Minibinder design against a bacterial EIIA 2 protein

The binder covered a surface made of a target helix and neighboring loops, with exposed hydrophobic side chains among charged ones. The target was EIIA 2 of the bacterial phosphoenolpyruvate-dependent sugar phosphotransferase system, and the 94-residue minibinder met it with its second and third helices. All structures and binding outcomes here were computed, not measured.

Target sequence: MDANVFSKANILFDHDSQTQEEAFHAIAEHVNKLGYADSVDSFFTGLMNREKETTTGFKNGIAIPHSNDASVKRPGLFVIKFDHQIEWNALDKKPVQVAIALSIPQEGSKEHLRLLSKIARKLMDEDFTKIILENDDPDILAQAINEI

Starting binder: SLEEIKEKLKELRESIEDFIKYLKEEGVSEEDIEFFRSIMKDLTDILERKIKKVEESGDVTEELIINLMMILLLIRNLFKDFKKYFYKLIKRNQ

A model of the two together, with the target as the first chain:
Amino acid sequence: MDANVFSKANILFDHDSQTQEEAFHAIAEHVNKLGYADSVDSFFTGLMNREKETTTGFKNGIAIPHSNDASVKRPGLFVIKFDHQIEWNALDKKPVQVAIALSIPQEGSKEHLRLLSKIARKLMDEDFTKIILENDDPDILAQAINEI
Amino acid sequence: SLEEIKEKLKELRESIEDFIKYLKEEGVSEEDIEFFRSIMKDLTDILERKIKKVEESGDVTEELIINLMMILLLIRNLFKDFKKYFYKLIKRNQ
Repeated sequence: MDANVFSKANILFDHDSQTQEEAFHAIAEHVNKLGYADSVDSFFTGLMNREKETTTGFKNGIAIPHSNDASVKRPGLFVIKFDHQIEWNALDKKPVQVAIALSIPQEGSKEHLRLLSKIARKLMDEDFTKIILENDDPDILAQAINEI
Repeated sequence: SLEEIKEKLKELRESIEDFIKYLKEEGVSEEDIEFFRSIMKDLTDILERKIKKVEESGDVTEELIINLMMILLLIRNLFKDFKKYFYKLIKRNQ
């Protein structure tokens, strides 16, 4: 995977968030701190607005929050491991423990759609999702993400 | 139920084909259409194979049905992202 899209610095270990809103805010702060988006509030609002369309809670504790908010400067993939189980209104009714978050520039490109497609394919792979769910070692997590 | 998921997959495939027709009418390049078509075909084929595996197992649990539904919704969300991309592409060329 392109190091500009994902690096080990894009992994966040979130100890405090207990709600989806707190999780989205923590994600937005991390995304902004790394320079992928110009505005915490704008990216946070983008995550909230996307979530209103349909839940981003996939299955077995994984969510894929994403936003193509206007503040996004470049595409990014982020892994957030939560200490708390977070309610996400997922269809399998399970709380979320891991988010795979995406920043998506509004001037979309085929490269961004190809990345989303690769992620979607990997989320159908139970070996991949098991690695992401069961490991807290950032080197193991980064290796799994780089194989997308 | 498993039959509901099969019907929803069929509806999804029909919607994808309808959108391809729309893209052709709007003058989108065959290369861009094939990029979209190949990805949607690959993902829906994976879901179809998983449905067949569940059906052949004879053990159709609620957990397995929810898993298949979640995969269906994942593909539908990606299709939505493709539609947003193409709508913007078409508008810029107007």

Edits were always to the binder. Each design was built on and compared with the template, the best design up to that point.

The first design changed M to L at position 70 and Y to F at position 85, both in helix 3. M70 had touched the target's F58, K59 and L91, and Y85 its S109, K110 and L113. The design ranked better and became the template. L70 traded F58 for D92, F85 kept the tyrosine's partners, and binder D81 gained a salt bridge to target R50. A less flexible leucine or the loss of a hydroxyl may have helped, but their effects were not separated.

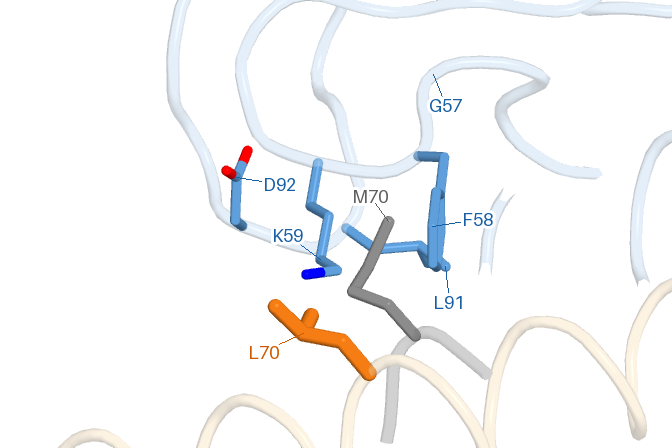
M to L at position 70 near target F58, K59, L91 and D92, with the old side chain gray, the new one orange and target residues blue. The close-ups each come from a single predicted structure, whose polar contacts are dashed; the text counts only contacts that most of the models share.

Next came K to N at position 84, where the lysine formed a salt bridge with target E53 but lay near the positive R50. The ranking stayed level, and the template was kept. N84 hydrogen-bonded to E53, so relief from repulsion may have offset the lost bridge.

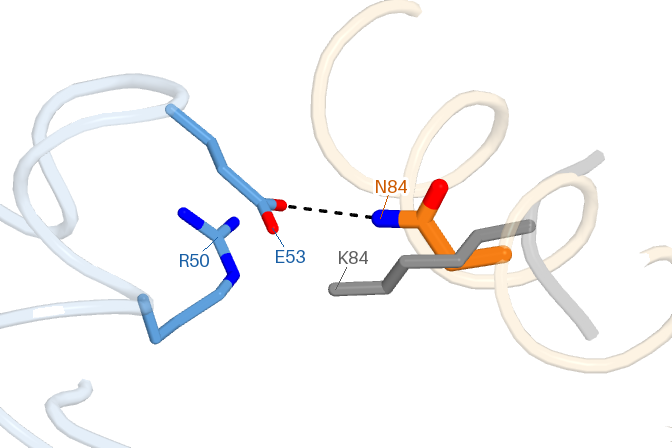
K to N at position 84, beside target R50 and E53.

Another design combined E to S at position 31 with L to Y at position 74. E31 had grazed target K110, while L74 rested against target F58 and A120. It ranked far worse. S31 remained marginal, and Y74 additionally reached the target's I64 and L123. The ring may have crowded this hydrophobic site or buried its hydroxyl, though removing a negative charge near K110 could also have mattered.

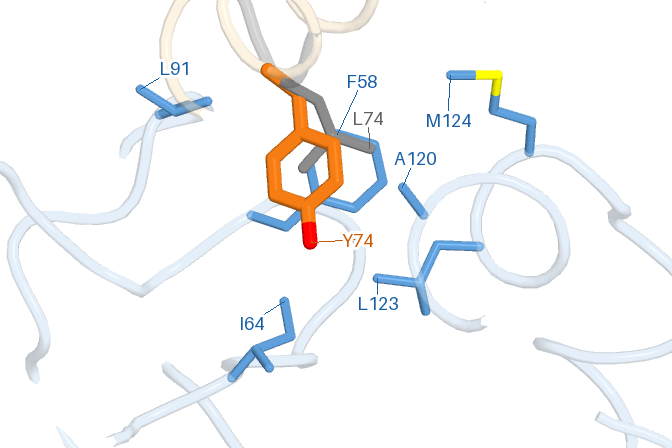
L to Y at position 74, among target F58, I64, A120 and L123.

L to W edits at positions 43, 70 and 73 followed. On the target, L43 had touched R121 and M124, L70 had touched K59, L91 and D92, and L73 had touched L91. This design ranked far worse. Each tryptophan found extra partners, including a hydrogen bond from W43 to target S117, but binder I39 and I46 lost their contacts. Together, the large rings probably disturbed the fit of helix 2.

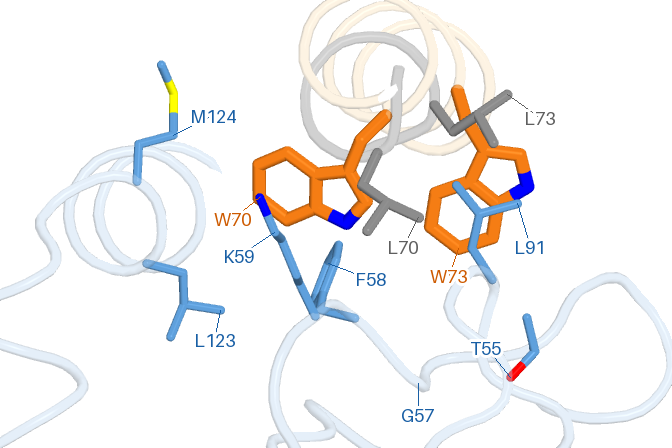
L to W at positions 70 and 73, near target T55, F58, K59 and L91.

In helix 2, F to I at position 35 was paired with K to N at position 50. F35 had lain against the target's K110, L113 and R114, and K50 had hydrogen-bonded to the backbone of target M124. The pair ranked far worse. I35 no longer reached L113, and N50 made no lasting contact. Both side chains may have been too short for their former roles.

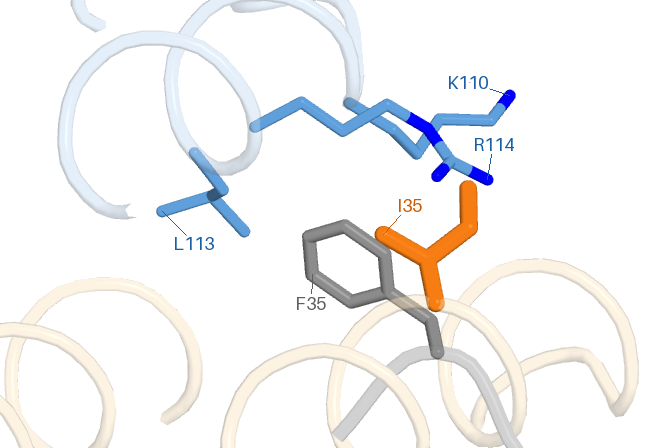
F to I at position 35, facing target K110, L113 and R114.

The next edits were L to E at position 70, which lay against target K59, L91 and D92, and K to F at position 80, which brushed target T54. The design ranked about the same and was not adopted. E70 kept those neighbors and formed a salt bridge with K59, while F80 leaned on target R50 and E53. These gains may have been offset by placing an acid near L91 and D92.

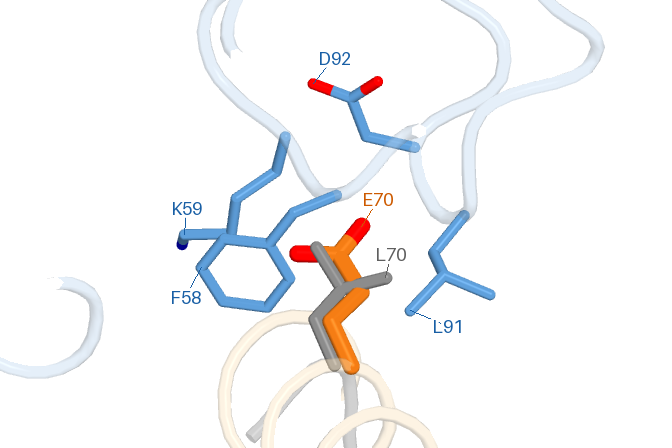
L to E at position 70, near target K59, L91 and D92.

A single edit, L to I at position 74, altered the side chain touching target F58 and A120. It ranked worse. I74 retained only F58, and the binder's I46 and D81 lost their contacts with target M124 and R50, respectively. Branching closer to the backbone apparently filled this site less well.

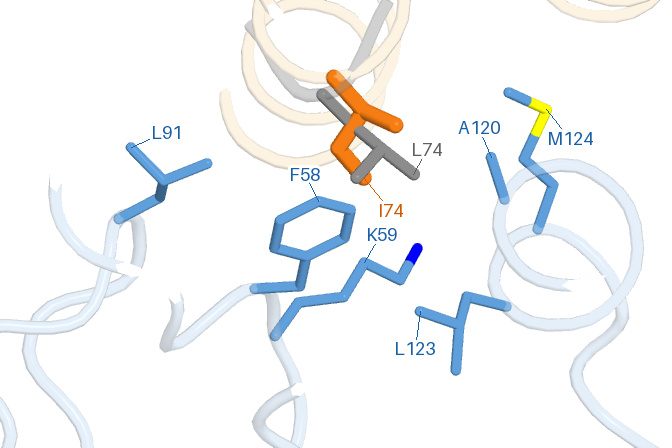
L to I at position 74, near target F58 and A120.

L to F at position 43 came with R to E at position 92. L43 had rested on target R121 and M124, whereas R92 only skimmed target Q106. The result ranked worse. F43 added target S117 and A120, but binder I39 lost S117 and binder I75 lost M124. The ring may have displaced its neighbors, although E92, with no stable contact, could have contributed.

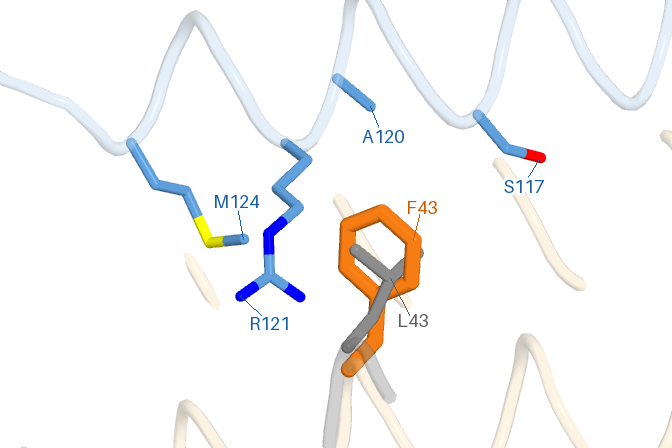
L to F at position 43, against target S117, A120, R121 and M124.

Then came D to E at position 81. The aspartate had formed a salt bridge with target R50 while sitting near the negative target E53. This design ranked better and became the template. E81 kept the bridge, added a hydrogen bond to target H66 and no longer lay close to E53. One extra methylene probably placed the charge more favorably.

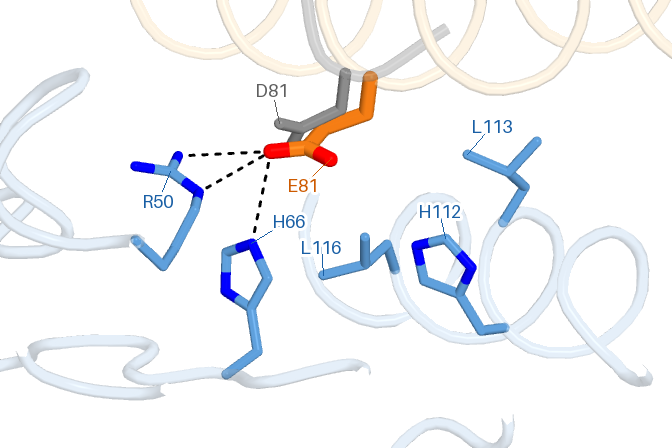
D to E at position 81, near target R50, H66 and L116.

The following design carried D to E at position 42, I to V at position 46 and L to Q at position 73. D42 had formed a salt bridge with target R121, I46 had touched target R121 and M124, and L73 had touched target L91. It ranked better, and all three edits entered the template. V46 and Q73 kept the same partners, while E42 made only slight contact with R121. The contacts did not explain the gain.

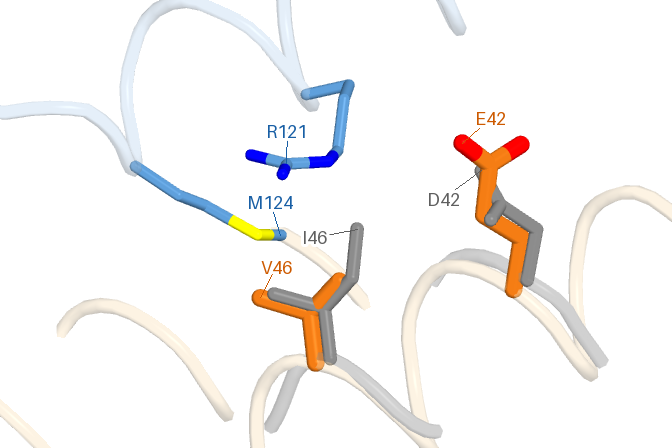
I to V at position 46 and D to E at position 42, near target R121 and M124.

L to Y at position 70 was tried with L to N at position 78. These leucines had covered the target's K59, L91 and D92, and its L116 and S117, respectively. The design ranked far worse. The binder shifted, leaving Y70 against target K110 and N78 hydrogen-bonded to target S117 and R121. Added bulk at one site and lost hydrophobic surface at the other may have undermined the original placement.

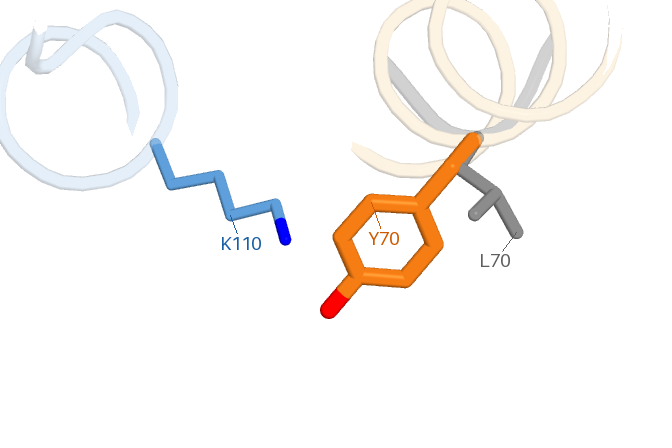
L to Y at position 70 near target K110, with the old binder overlaid on the new pose.

I to K at position 39 accompanied another L to Y edit at position 74. I39 had touched target S117, and L74 target F58 and A120. This combination ranked worse. K39 still met S117, and Y74 spread onto target I64, L91 and L123. Both designs containing Y74 had now fallen back, suggesting a poor fit, though the edit was never tested alone.

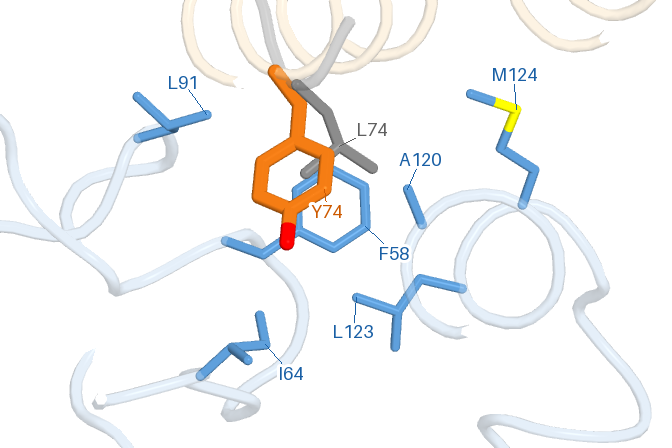
L to Y at position 74, surrounded by target F58, I64, L91, A120 and L123.

Two reversions, E to D at position 42 and Q to L at position 73, joined N to Q at position 77. E42 had grazed target R121, Q73 had touched target L91, and N77 had brushed target T55 and L91. The design ranked worse. D42 and L73 changed little in their contacts. Q77 hydrogen-bonded to the T55 backbone, but binder E81 lost its bond to target H66, possibly a poor exchange.

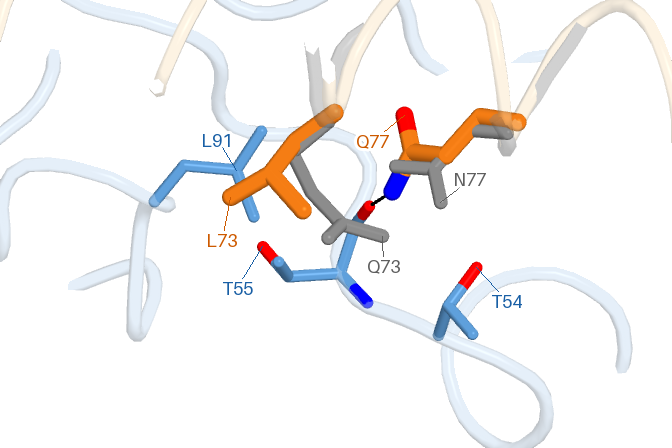
N to Q at position 77 and Q to L at position 73, near target T54, T55 and L91.

Next, L to F at position 70 was combined with K to A at position 84. L70 had met target K59, L91 and D92, and K84 had bridged to target E53. It ranked far worse. F70 swapped D92 for F58, A84 had no lasting partner, and binder E81 again lost target H66. The ring may have been too bulky, or losing any polar link to E53 may have been costly.

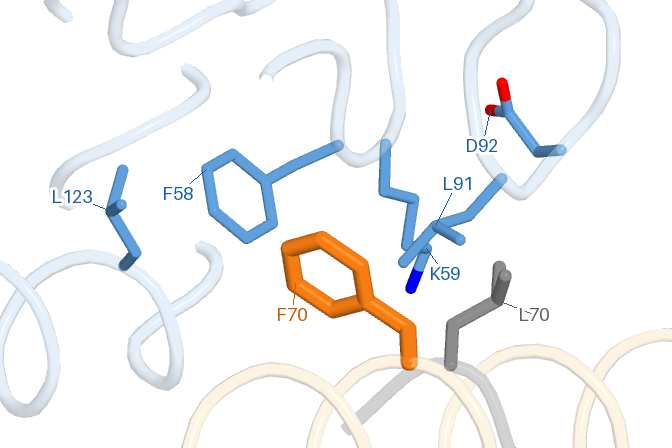
L to F at position 70, near target F58, K59, L91 and D92.

Another design made the edits S to E at position 15, L to I at position 23 and K to A at position 80. The first two, in helix 1, had no lasting target contact, and K80 only grazed target T54. The ranking was essentially unchanged, so the template stood. None of the new residues engaged the target, consistent with their peripheral positions.

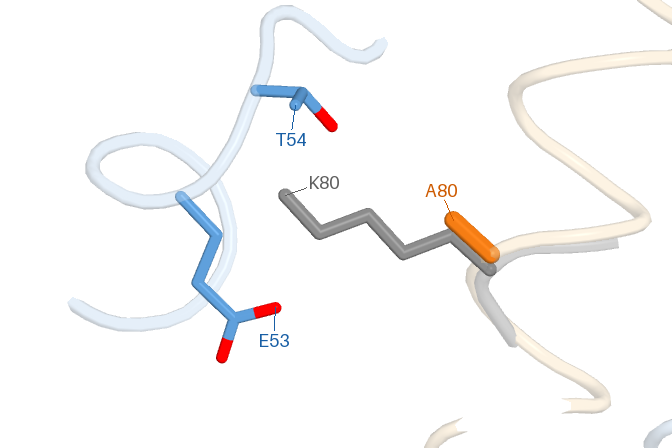
K to A at position 80, near target E53 and T54.

E to Y at position 42 replaced a glutamate in slight contact with target R121. The design ranked far worse, even though Y42 lay against R121 and hydrogen-bonded to it. The contacts did not account for this, but losing a negative charge beside a basic stretch of the target was a possible cause.

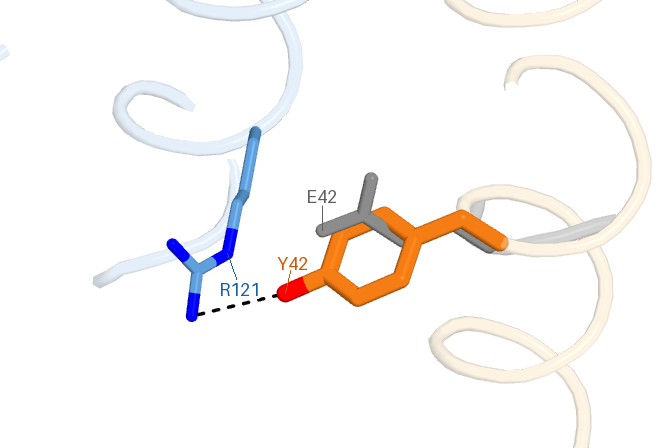
E to Y at position 42, beside target R121.

F to M at position 35 replaced the ring lying against target K110, L113 and R114. It ranked about level, and the template was retained. M35 lost L113 but kept the others, suggesting that a flexible hydrophobic chain could substitute here.

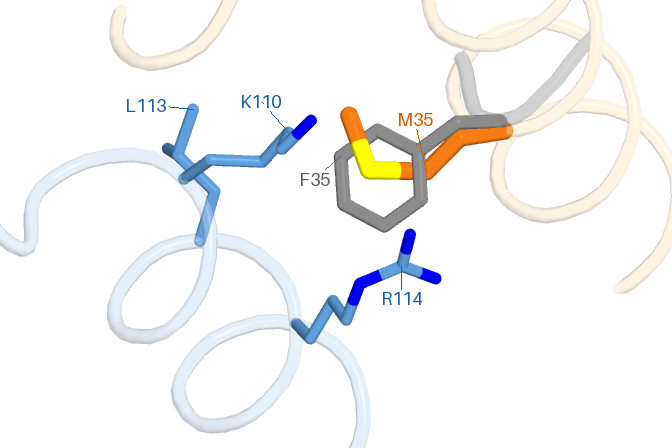
F to M at position 35, facing target K110, L113 and R114.

The best design carried the edits that gave E42, V46, L70, Q73, E81 and F85. It ranked far better than the start, and its interface was predicted with confidence.

Final binder: SLEEIKEKLKELRESIEDFIKYLKEEGVSEEDIEFFRSIMKELTDVLERKIKKVEESGDVTEELIINLMLILQLIRNLFKEFKKFFYKLIKRNQ

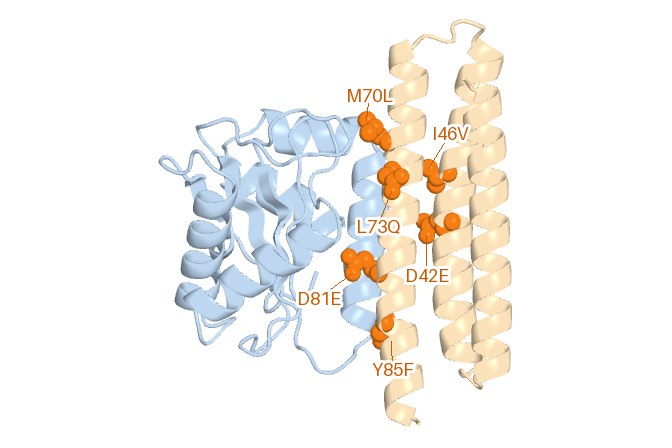
The final complex, with the target pale blue, the binder pale orange and side chains differing from the start as orange spheres.

Overall, the predictions favored a hydrophobic center of moderate-sized side chains. Binder L70 and L74 covered the target's L91, F58 and A120, while L43, V46, I71 and I75 gathered around target M124. Binder L78 met target L116, and F35, F82 and F85 covered target L113. Leucine was preferred to isoleucine at position 74, whereas position 35 accepted methionine.

Around that center, the predictions favored polar partners with sufficient reach, most clearly glutamate at position 81 for target R50 and H66. The best design also had acids at positions 31 and 32 for target K110, an acid at 42 near target R121, K50 bonded to the target M124 backbone, and a partner for target E53 at 84, where lysine or asparagine served. The predictions argued against tyrosine at position 42 and, less directly because other edits came with them, against aromatic rings at 43, 70 and 74 and a polar residue at 78. Extra contacts from larger side chains were not in themselves a sign of stronger predicted binding.